The target is acyl carrier protein from Gammaproteobacteria: MDTKQLRELILTELCNIAPEIEKDEVPDDQDFREALELDSMDFLSLVIAVSQQTKVNIPEVDYPKVLTLNDMINYINNN

The starting antibody Fv, numbered sequentially along each chain, is: VH: QVQLVQSGAEVKKPGASVKVSCKASGYTFINYRIHWVRQAPGQGLEWMGYIDPVLNITKYAQNFQDRVTMTRDTSISTAYMELSRLRSDDTAVYYCARASEESKLMILGYWGQGTTVTVSS VL: DIVMSQSPSSLSASVGDRVTITCKSSQSLFFSIKNANRLAWYQQKPGKSPKLLIYWASNRASGVPDRFSGSGSGTDFTLTISSLQPEDFATYYCQQHQSGVTFGQGTKLEIK

Predicted structure:
Amino acid sequence: MDTKQLRELILTELCNIAPEIEKDEVPDDQDFREALELDSMDFLSLVIAVSQQTKVNIPEVDYPKVLTLNDMINYINNN
Amino acid sequence: QVQLVQSGAEVKKPGASVKVSCKASGYTFINYRIHWVRQAPGQGLEWMGYIDPVLNITKYAQNFQDRVTMTRDTSISTAYMELSRLRSDDTAVYYCARASEESKLMILGYWGQGTTVTVSS
Amino acid sequence: DIVMSQSPSSLSASVGDRVTITCKSSQSLFFSIKNANRLAWYQQKPGKSPKLLIYWASNRASGVPDRFSGSGSGTDFTLTISSLQPEDFATYYCQQHQSGVTFGQGTKLEIK
């Protein structure tokens, strides 16, 4: 899956989980939780959804590596 | 009812470490951040950081970055704060606080009773 | 670092008085996504833990009496107690969460 497709996948899942957020409000390099007031359960739901859609496992020890949009894209592309 | 019960008072010598526990009850532990805040005698409140129990992710205040470790054990709904290389100016009451239902992140809706840590030679 | 400054540091007042405490931040606390300010107010009585009063600058926390209100935006914020009660004598702290967490130095409200 190319970077453009993966970005759209992540943004779509994020907006499904938190419908008040618009895709153009999501920063590239800021922590989702702080930048969007996304609670921890919603963030976990995002990680699970992205992991399922991409078939890339994201274990708990790696959650600090997927806190931003670009970090999540890079993680998925390198695993 | 939400309740945070902290471990008892500690007396430590300079250079030692202290580990304070915060046992949570009355809610689903993993759903809310646990923050740590201290208050030196006669002084104001100083934020130390938080742990996000579901994610096992921490953020520390810059002044504590190299000395503080925050952990949790989800099986017993307990958060911990460990402060190392203690100095006399670390003498304070240490509070744990749960994030508010309204934001679940950075607003401190429920507080433990506090744990007095005294650092003296 | 966002510095929070409270004014006054202390004041004396009588039961029934209207009391105003101000809090100023070194940077804007406005958060455009929520159209709200990342400011909270806490009350602390001697020997007790702090208690949340106001969140998002103007929302009362559950169980907080109507006499407490918060206002302001950007860098300037106010906590108002419309008719002071005996149980309101305490120290009050503002808190920002725009960038990490910083508390104001506190305002001690004493009985006259």

All structures and binding effects here are computed predictions, not experimental measurements.

## Mutant 1

VH Y50 hydrogen-bonds to target R33 and E34, while VL K34 grazes target E20 and E37. With Y to I at VH position 50 and K to I at VL position 34, does binding match, exceed or fall short of the starting baseline?

It is predicted to fall far short, with no reliable bound structure. Losing the tyrosine's hydrogen bonds is a plausible cause.

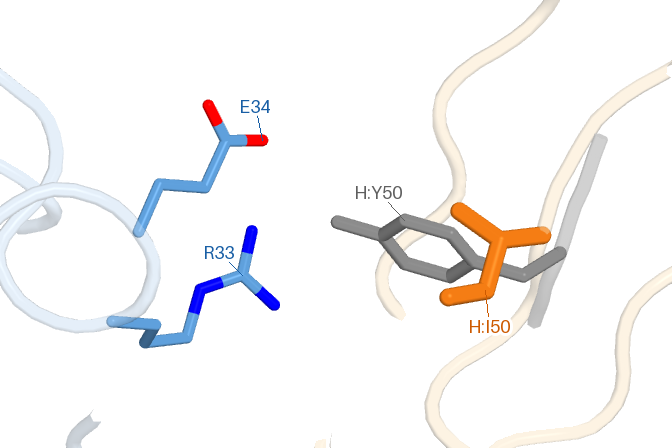
Y to I at VH position 50, with the old side chain gray, the new one orange, and target R33 and E34 blue. The close-ups each come from a single predicted structure, whose polar contacts are dashed; the description keeps to bonds found in a majority of the models.

## Mutant 2

VH N31 brushes target M41, and VH L55 rests against target S40, F43 and Y63. Should we expect improvement from N to M at VH position 31 and L to Y at VH position 55?

No, expect a decline. VH M31 finds no steady partner, while VH Y55 hydrogen-bonds to the target's S40 backbone and meets its F43, L44 and Y63. VL W56 loses target E37, so the larger ring may shift the fit.

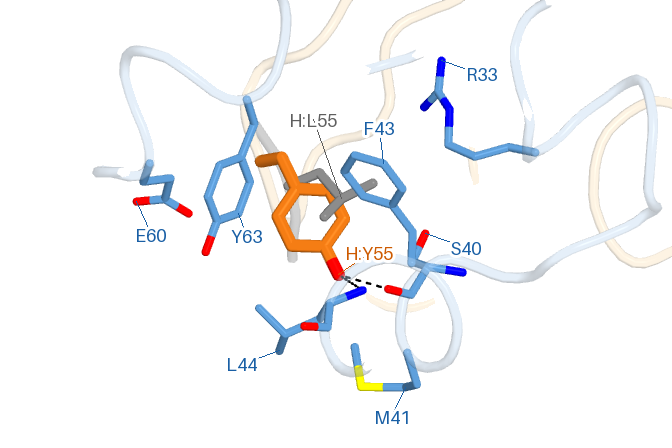
L to Y at VH position 55, with target S40, F43, L44 and Y63.

## Mutant 3

VH V54 touches target M41, and VH S103 skims target E37. Can V to M at VH position 54 with S to M at VH position 103 be regarded as beneficial?

Yes, a benefit is predicted, and this becomes the baseline. VH M54 reaches both target S40 and M41, perhaps through its flexible length, while VH M103 makes no lasting contact. VL K34 gains a salt bridge to target E20, though VL W56 loses target E37.

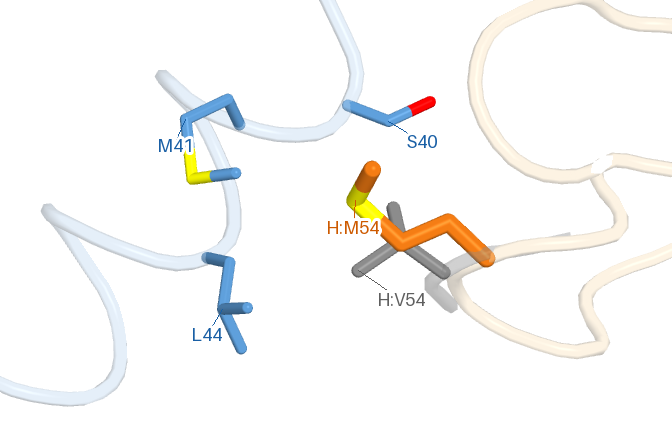
V to M at VH position 54, with target S40, M41 and L44.

## Mutant 4

VH M54 covers target S40 and M41, and VH L105 lies against target E37. Might M to F at VH position 54 with L to R at VH position 105 bind more poorly?

Yes, much poorer binding is expected. No dependable complex emerges, so contacts cannot explain why the pair fails despite offering the glutamate a positive charge.

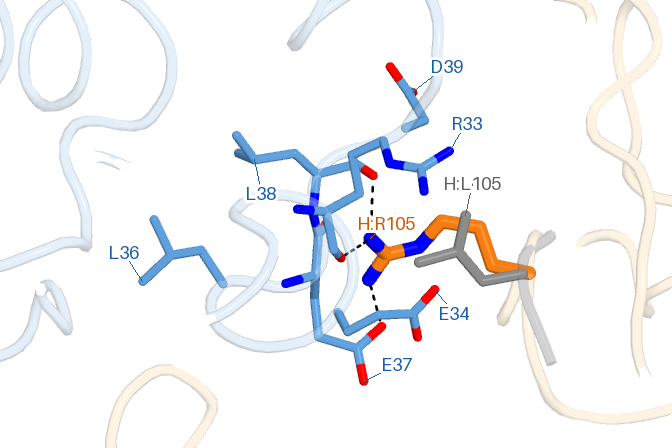
L to R at VH position 105, with target R33, E37 and D39.

## Mutant 5

VH I57 contacts target R33, Y63 and L67, and VH L105 contacts target E37. Would I to W at VH position 57 with L to N at VH position 105 bind less well than the baseline?

Yes, far less well in the prediction, which leaves the binder's placement uncertain. Tryptophan may be too bulky, or asparagine may sacrifice leucine's nonpolar packing.

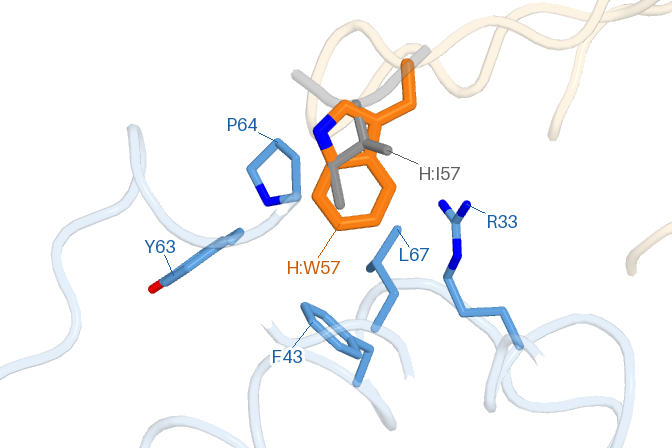
I to W at VH position 57, with target R33, Y63 and L67.

## Mutant 6

VH M54 sits on target S40 and M41, and VH M106 on target E34. Does M to F at VH position 54 with M to H at VH position 106 retain, exceed or fall short of baseline binding?

Predicted binding falls short. VH F54 adds contact with target L44, and VH H106 hydrogen-bonds to target E34. These gains do not explain the decline.

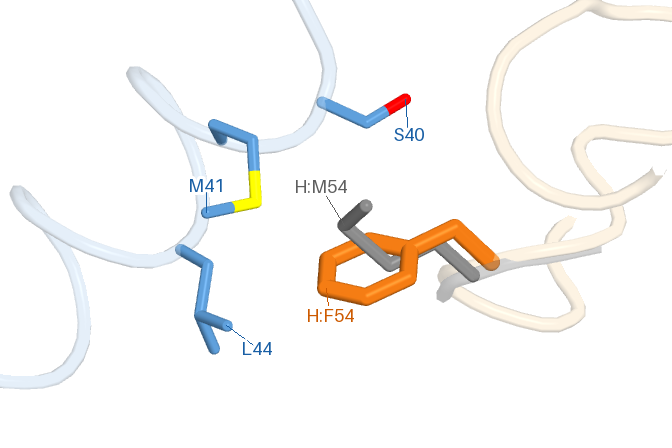
M to F at VH position 54, with target S40, M41 and L44.

## Mutant 7

VH M54 still meets target S40 and M41, and VH L105 target E37. If we introduce M to V at VH position 54 and L to R at VH position 105, should the binder improve?

No, expect a steep decline, without a credible bound arrangement. The starting design docks with valine, so suspicion falls on replacing the leucine.

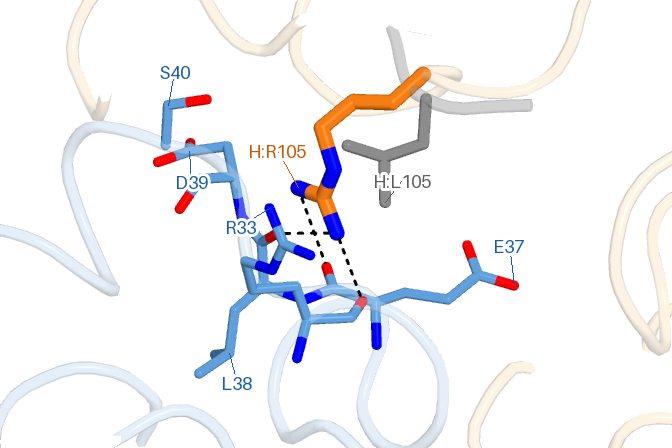
L to R at VH position 105, with target E37, L38 and D39.

## Mutant 8

VH M103 has no steady partner, while VH M106 leans on target E34. Can M to S at VH position 103 with M to H at VH position 106 be considered helpful?

Yes, modelled binding improves, making this the baseline. VH S103 hydrogen-bonds to target E37 and VH H106 to target E34, suggesting that polar groups suit these carboxylates. VH K104 and VL W56 regain target D39 and E37 respectively, while VL K34 loses its salt bridge.

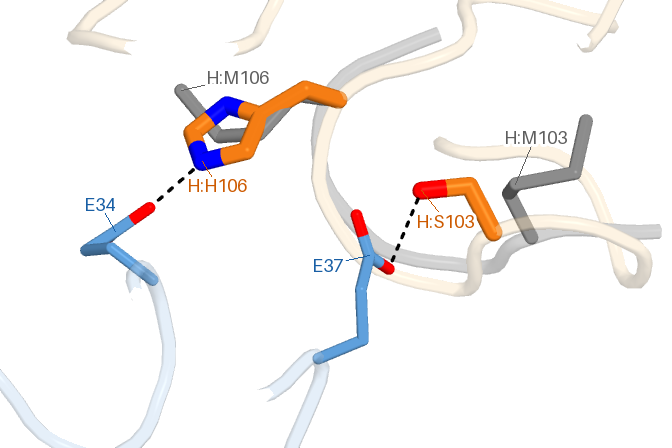
M to S at VH position 103 and M to H at VH position 106, with target E34 and E37.

## Mutant 9

VH M54 touches target S40 and M41, and VL I33 touches target I21, E25 and L36. Might M to L at VH position 54 with I to L at VL position 33 weaken binding?

No, predicted binding is similar, and the baseline stays. VH L54 adds target L44, whereas VL L33 keeps only target L36. Gains and losses may cancel.

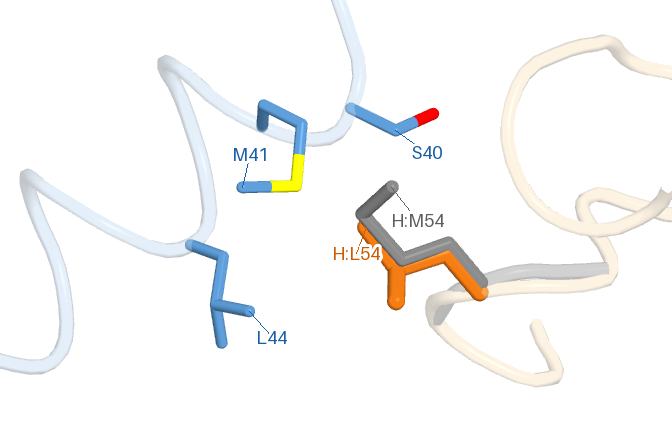
M to L at VH position 54, with target S40, M41 and L44.

## Mutant 10

VH I57 meets target R33, Y63 and L67. VL R38 salt-bridges target E37 and hydrogen-bonds to the target's E34 backbone. Would I to Y at VH position 57 with R to K at VL position 38 bind less well?

Yes, computed binding is far weaker. VL K38 preserves the arginine's contacts, but VH Y57 keeps only target L67, and VH S103 loses its hydrogen bond. The aromatic ring probably fits badly.

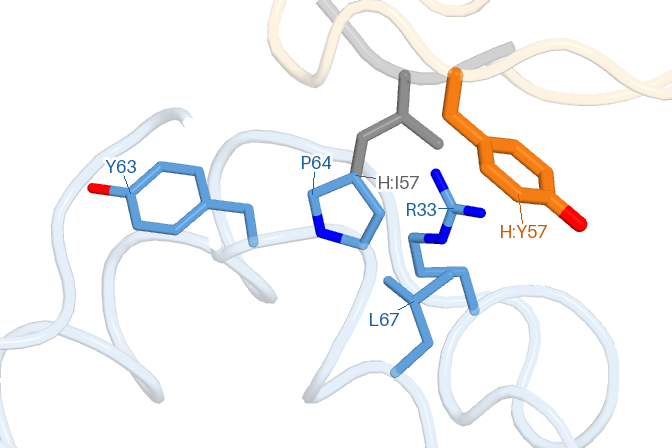
I to Y at VH position 57, with target R33, Y63, P64 and L67.

## Mutant 11

VH R33 salt-bridges target E34 but lies near the like-charged target R33. VL F31 covers target A35, L36 and E37. With R to K at VH position 33 and F to V at VL position 31, does binding hold, rise or fall?

It is predicted to fall. VH K33 hydrogen-bonds to target S40 but remains near target R33, and VH K59 takes over the salt bridge. VL V31 loses steady contact, so the mutant likely gives up packing without relieving repulsion.

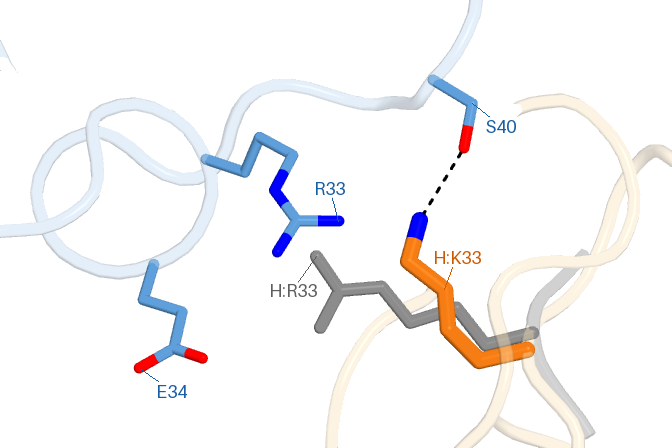
R to K at VH position 33, with target R33, E34 and S40.

## Mutant 12

VH R33 pairs with target E34 beside target R33, and VH I57 contacts target R33, Y63 and L67. Should we expect improvement from R to W at VH position 33 and I to V at VH position 57?

Yes, improvement is expected, and both mutations join the baseline. VH W33 lies against target R33 and E34 and hydrogen-bonds to target S40. VH V57 trades target Y63 for P64. VH K59 gains a salt bridge to target E34, and VL H97 a hydrogen bond to target E37. Replacing charge repulsion with aromatic packing plausibly helps.

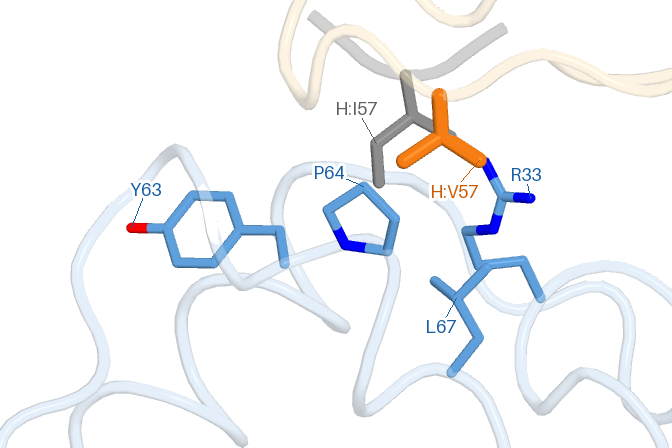
I to V at VH position 57, with target R33, Y63, P64 and L67.

## Mutant 13

VH N31 scarcely reaches target M41, while VH V57 contacts target R33, P64 and L67. Is N to D at VH position 31 with V to I at VH position 57 beneficial?

No, it is predicted to be inconsequential, and the baseline stands. VH D31 has no stable contact, and VH I57 adds target Y63. Either branched residue seems acceptable, which points to tryptophan as the source of the preceding gain.

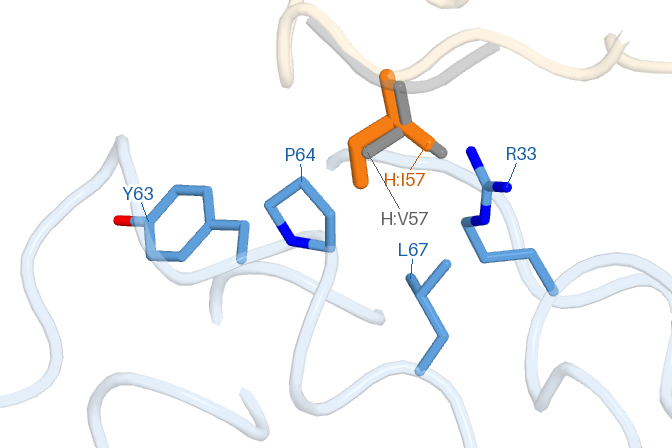
V to I at VH position 57, with target R33, Y63, P64 and L67.

## Mutant 14

VH Y50 hydrogen-bonds to target R33 and E34, and VL F31 spans target A35, L36 and E37. Might Y to S at VH position 50 with F to K at VL position 31 bind more poorly?

Yes, far poorer binding is expected. VH S50 loses steady contact, probably being too short. VL K31 hydrogen-bonds to the target's E34 backbone but packs only against its A35. Either missing ring could contribute.

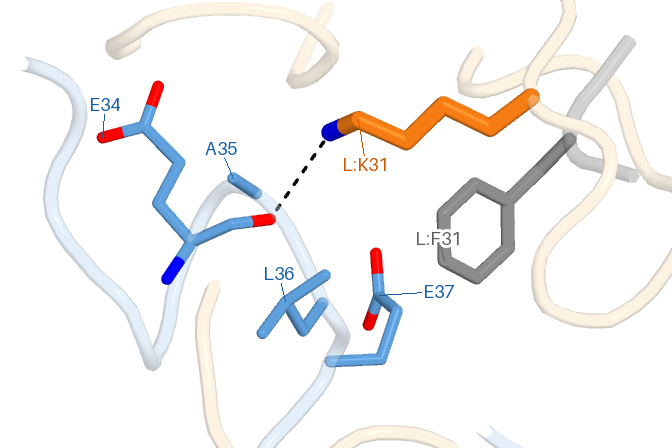
F to K at VL position 31, with target E34, A35, L36 and E37.

## Mutant 15

VH W33 engages target R33, E34 and S40, and VH M54 target S40 and M41. Would W to R at VH position 33 with M to V at VH position 54 bind less well?

Yes, predicted binding drops sharply. VH V54 keeps the same partners, while VH R33 takes the salt bridge to target E34 back from VH K59 and again approaches target R33. Renewed repulsion and lost packing are the likely causes.

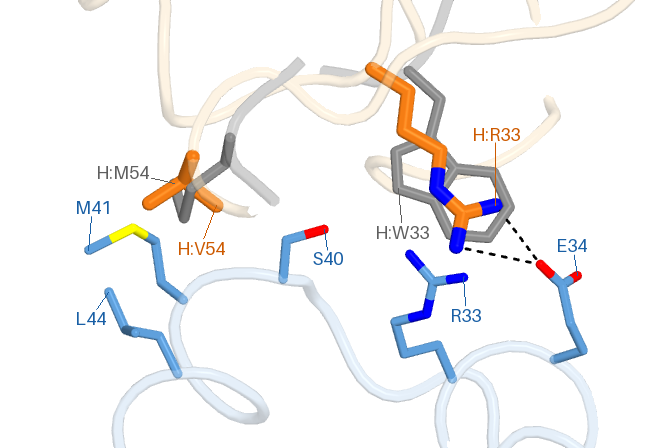
W to R at VH position 33 and M to V at VH position 54, with target R33, E34, S40 and M41.

## Mutant 16

VH L105 rests on target E37, and VL I33 on target I21, E25 and L36. Does L to I at VH position 105 with I to L at VL position 33 retain, exceed or fall short of baseline binding?

It is predicted to retain it, leaving the baseline unchanged. VH I105 touches target R33 as well as E37, while VL L33 keeps only target L36. Conserved size and nonpolar character probably make both swaps tolerable.

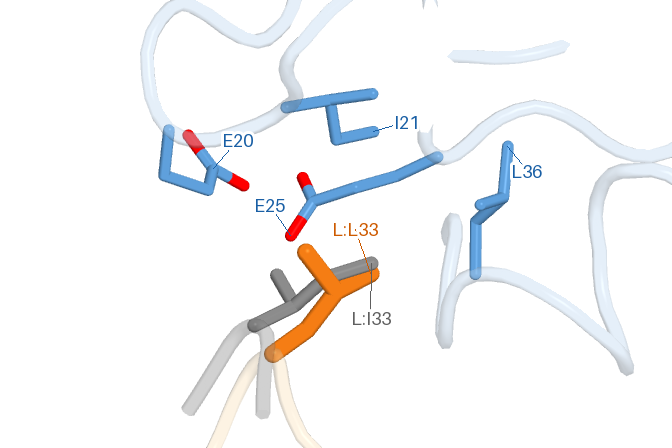
I to L at VL position 33, with target I21, E25 and L36.

## Mutant 17

VH D52 salt-bridges target R33 and hydrogen-bonds to target S40, while VL W56 lies against target E37. Should D to H at VH position 52 with W to R at VL position 56 improve the binder?

No, expect a large decline, with no trustworthy complex. Removing the acidic partner of target R33 may be responsible, though the lost tryptophan could matter too.

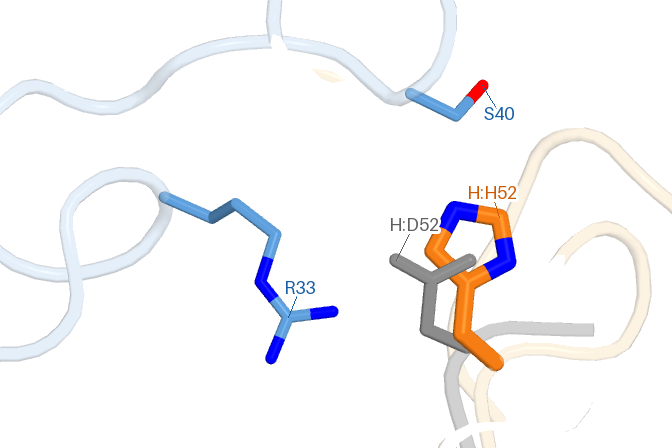
D to H at VH position 52, with target R33 and S40.

## What the target wants

Mutant 12 is the best design, with predicted binding far better than the start. Its mutations are all in VH: R to W at position 33, V to M at position 54, I to V at position 57 and M to H at position 106.

Its sequence is: VH: QVQLVQSGAEVKKPGASVKVSCKASGYTFINYWIHWVRQAPGQGLEWMGYIDPMLNVTKYAQNFQDRVTMTRDTSISTAYMELSRLRSDDTAVYYCARASEESKLHILGYWGQGTTVTVSS VL: DIVMSQSPSSLSASVGDRVTITCKSSQSLFFSIKNANRLAWYQQKPGKSPKLLIYWASNRASGVPDRFSGSGSGTDFTLTISSLQPEDFATYYCQQHQSGVTFGQGTKLEIK

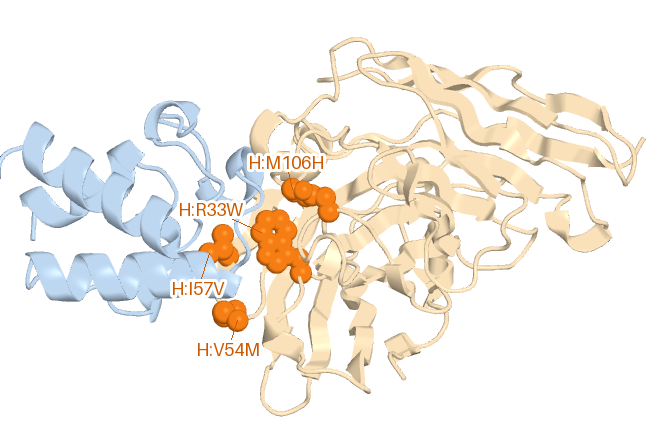
The final complex, with the target pale blue, the binder pale orange and side chains that differ from the start as orange spheres.

Around target R33, E34 and S40, the predictions favor neutral aromatic VH W33, hydrogen-bonding VH Y50 and acidic VH D52, supported by VH K59 and H106. Along target A35 to E37, they favor packing from VL F31, VL W56 and leucine or isoleucine at VH 105, with polar contacts from VH S103 and VL R38. Near target M41, F43 and L67, they prefer aliphatic side chains: methionine or leucine at VH 54, leucine at VH 55, and valine or isoleucine at VH 57.

They disfavor positive charge at VH 33, aromatic bulk at VH 54, 55 or 57, polar or charged residues at VH 105, and losing VH Y50, VH D52 or VL F31. Because the mutations come in pairs, each single-position preference remains an inference.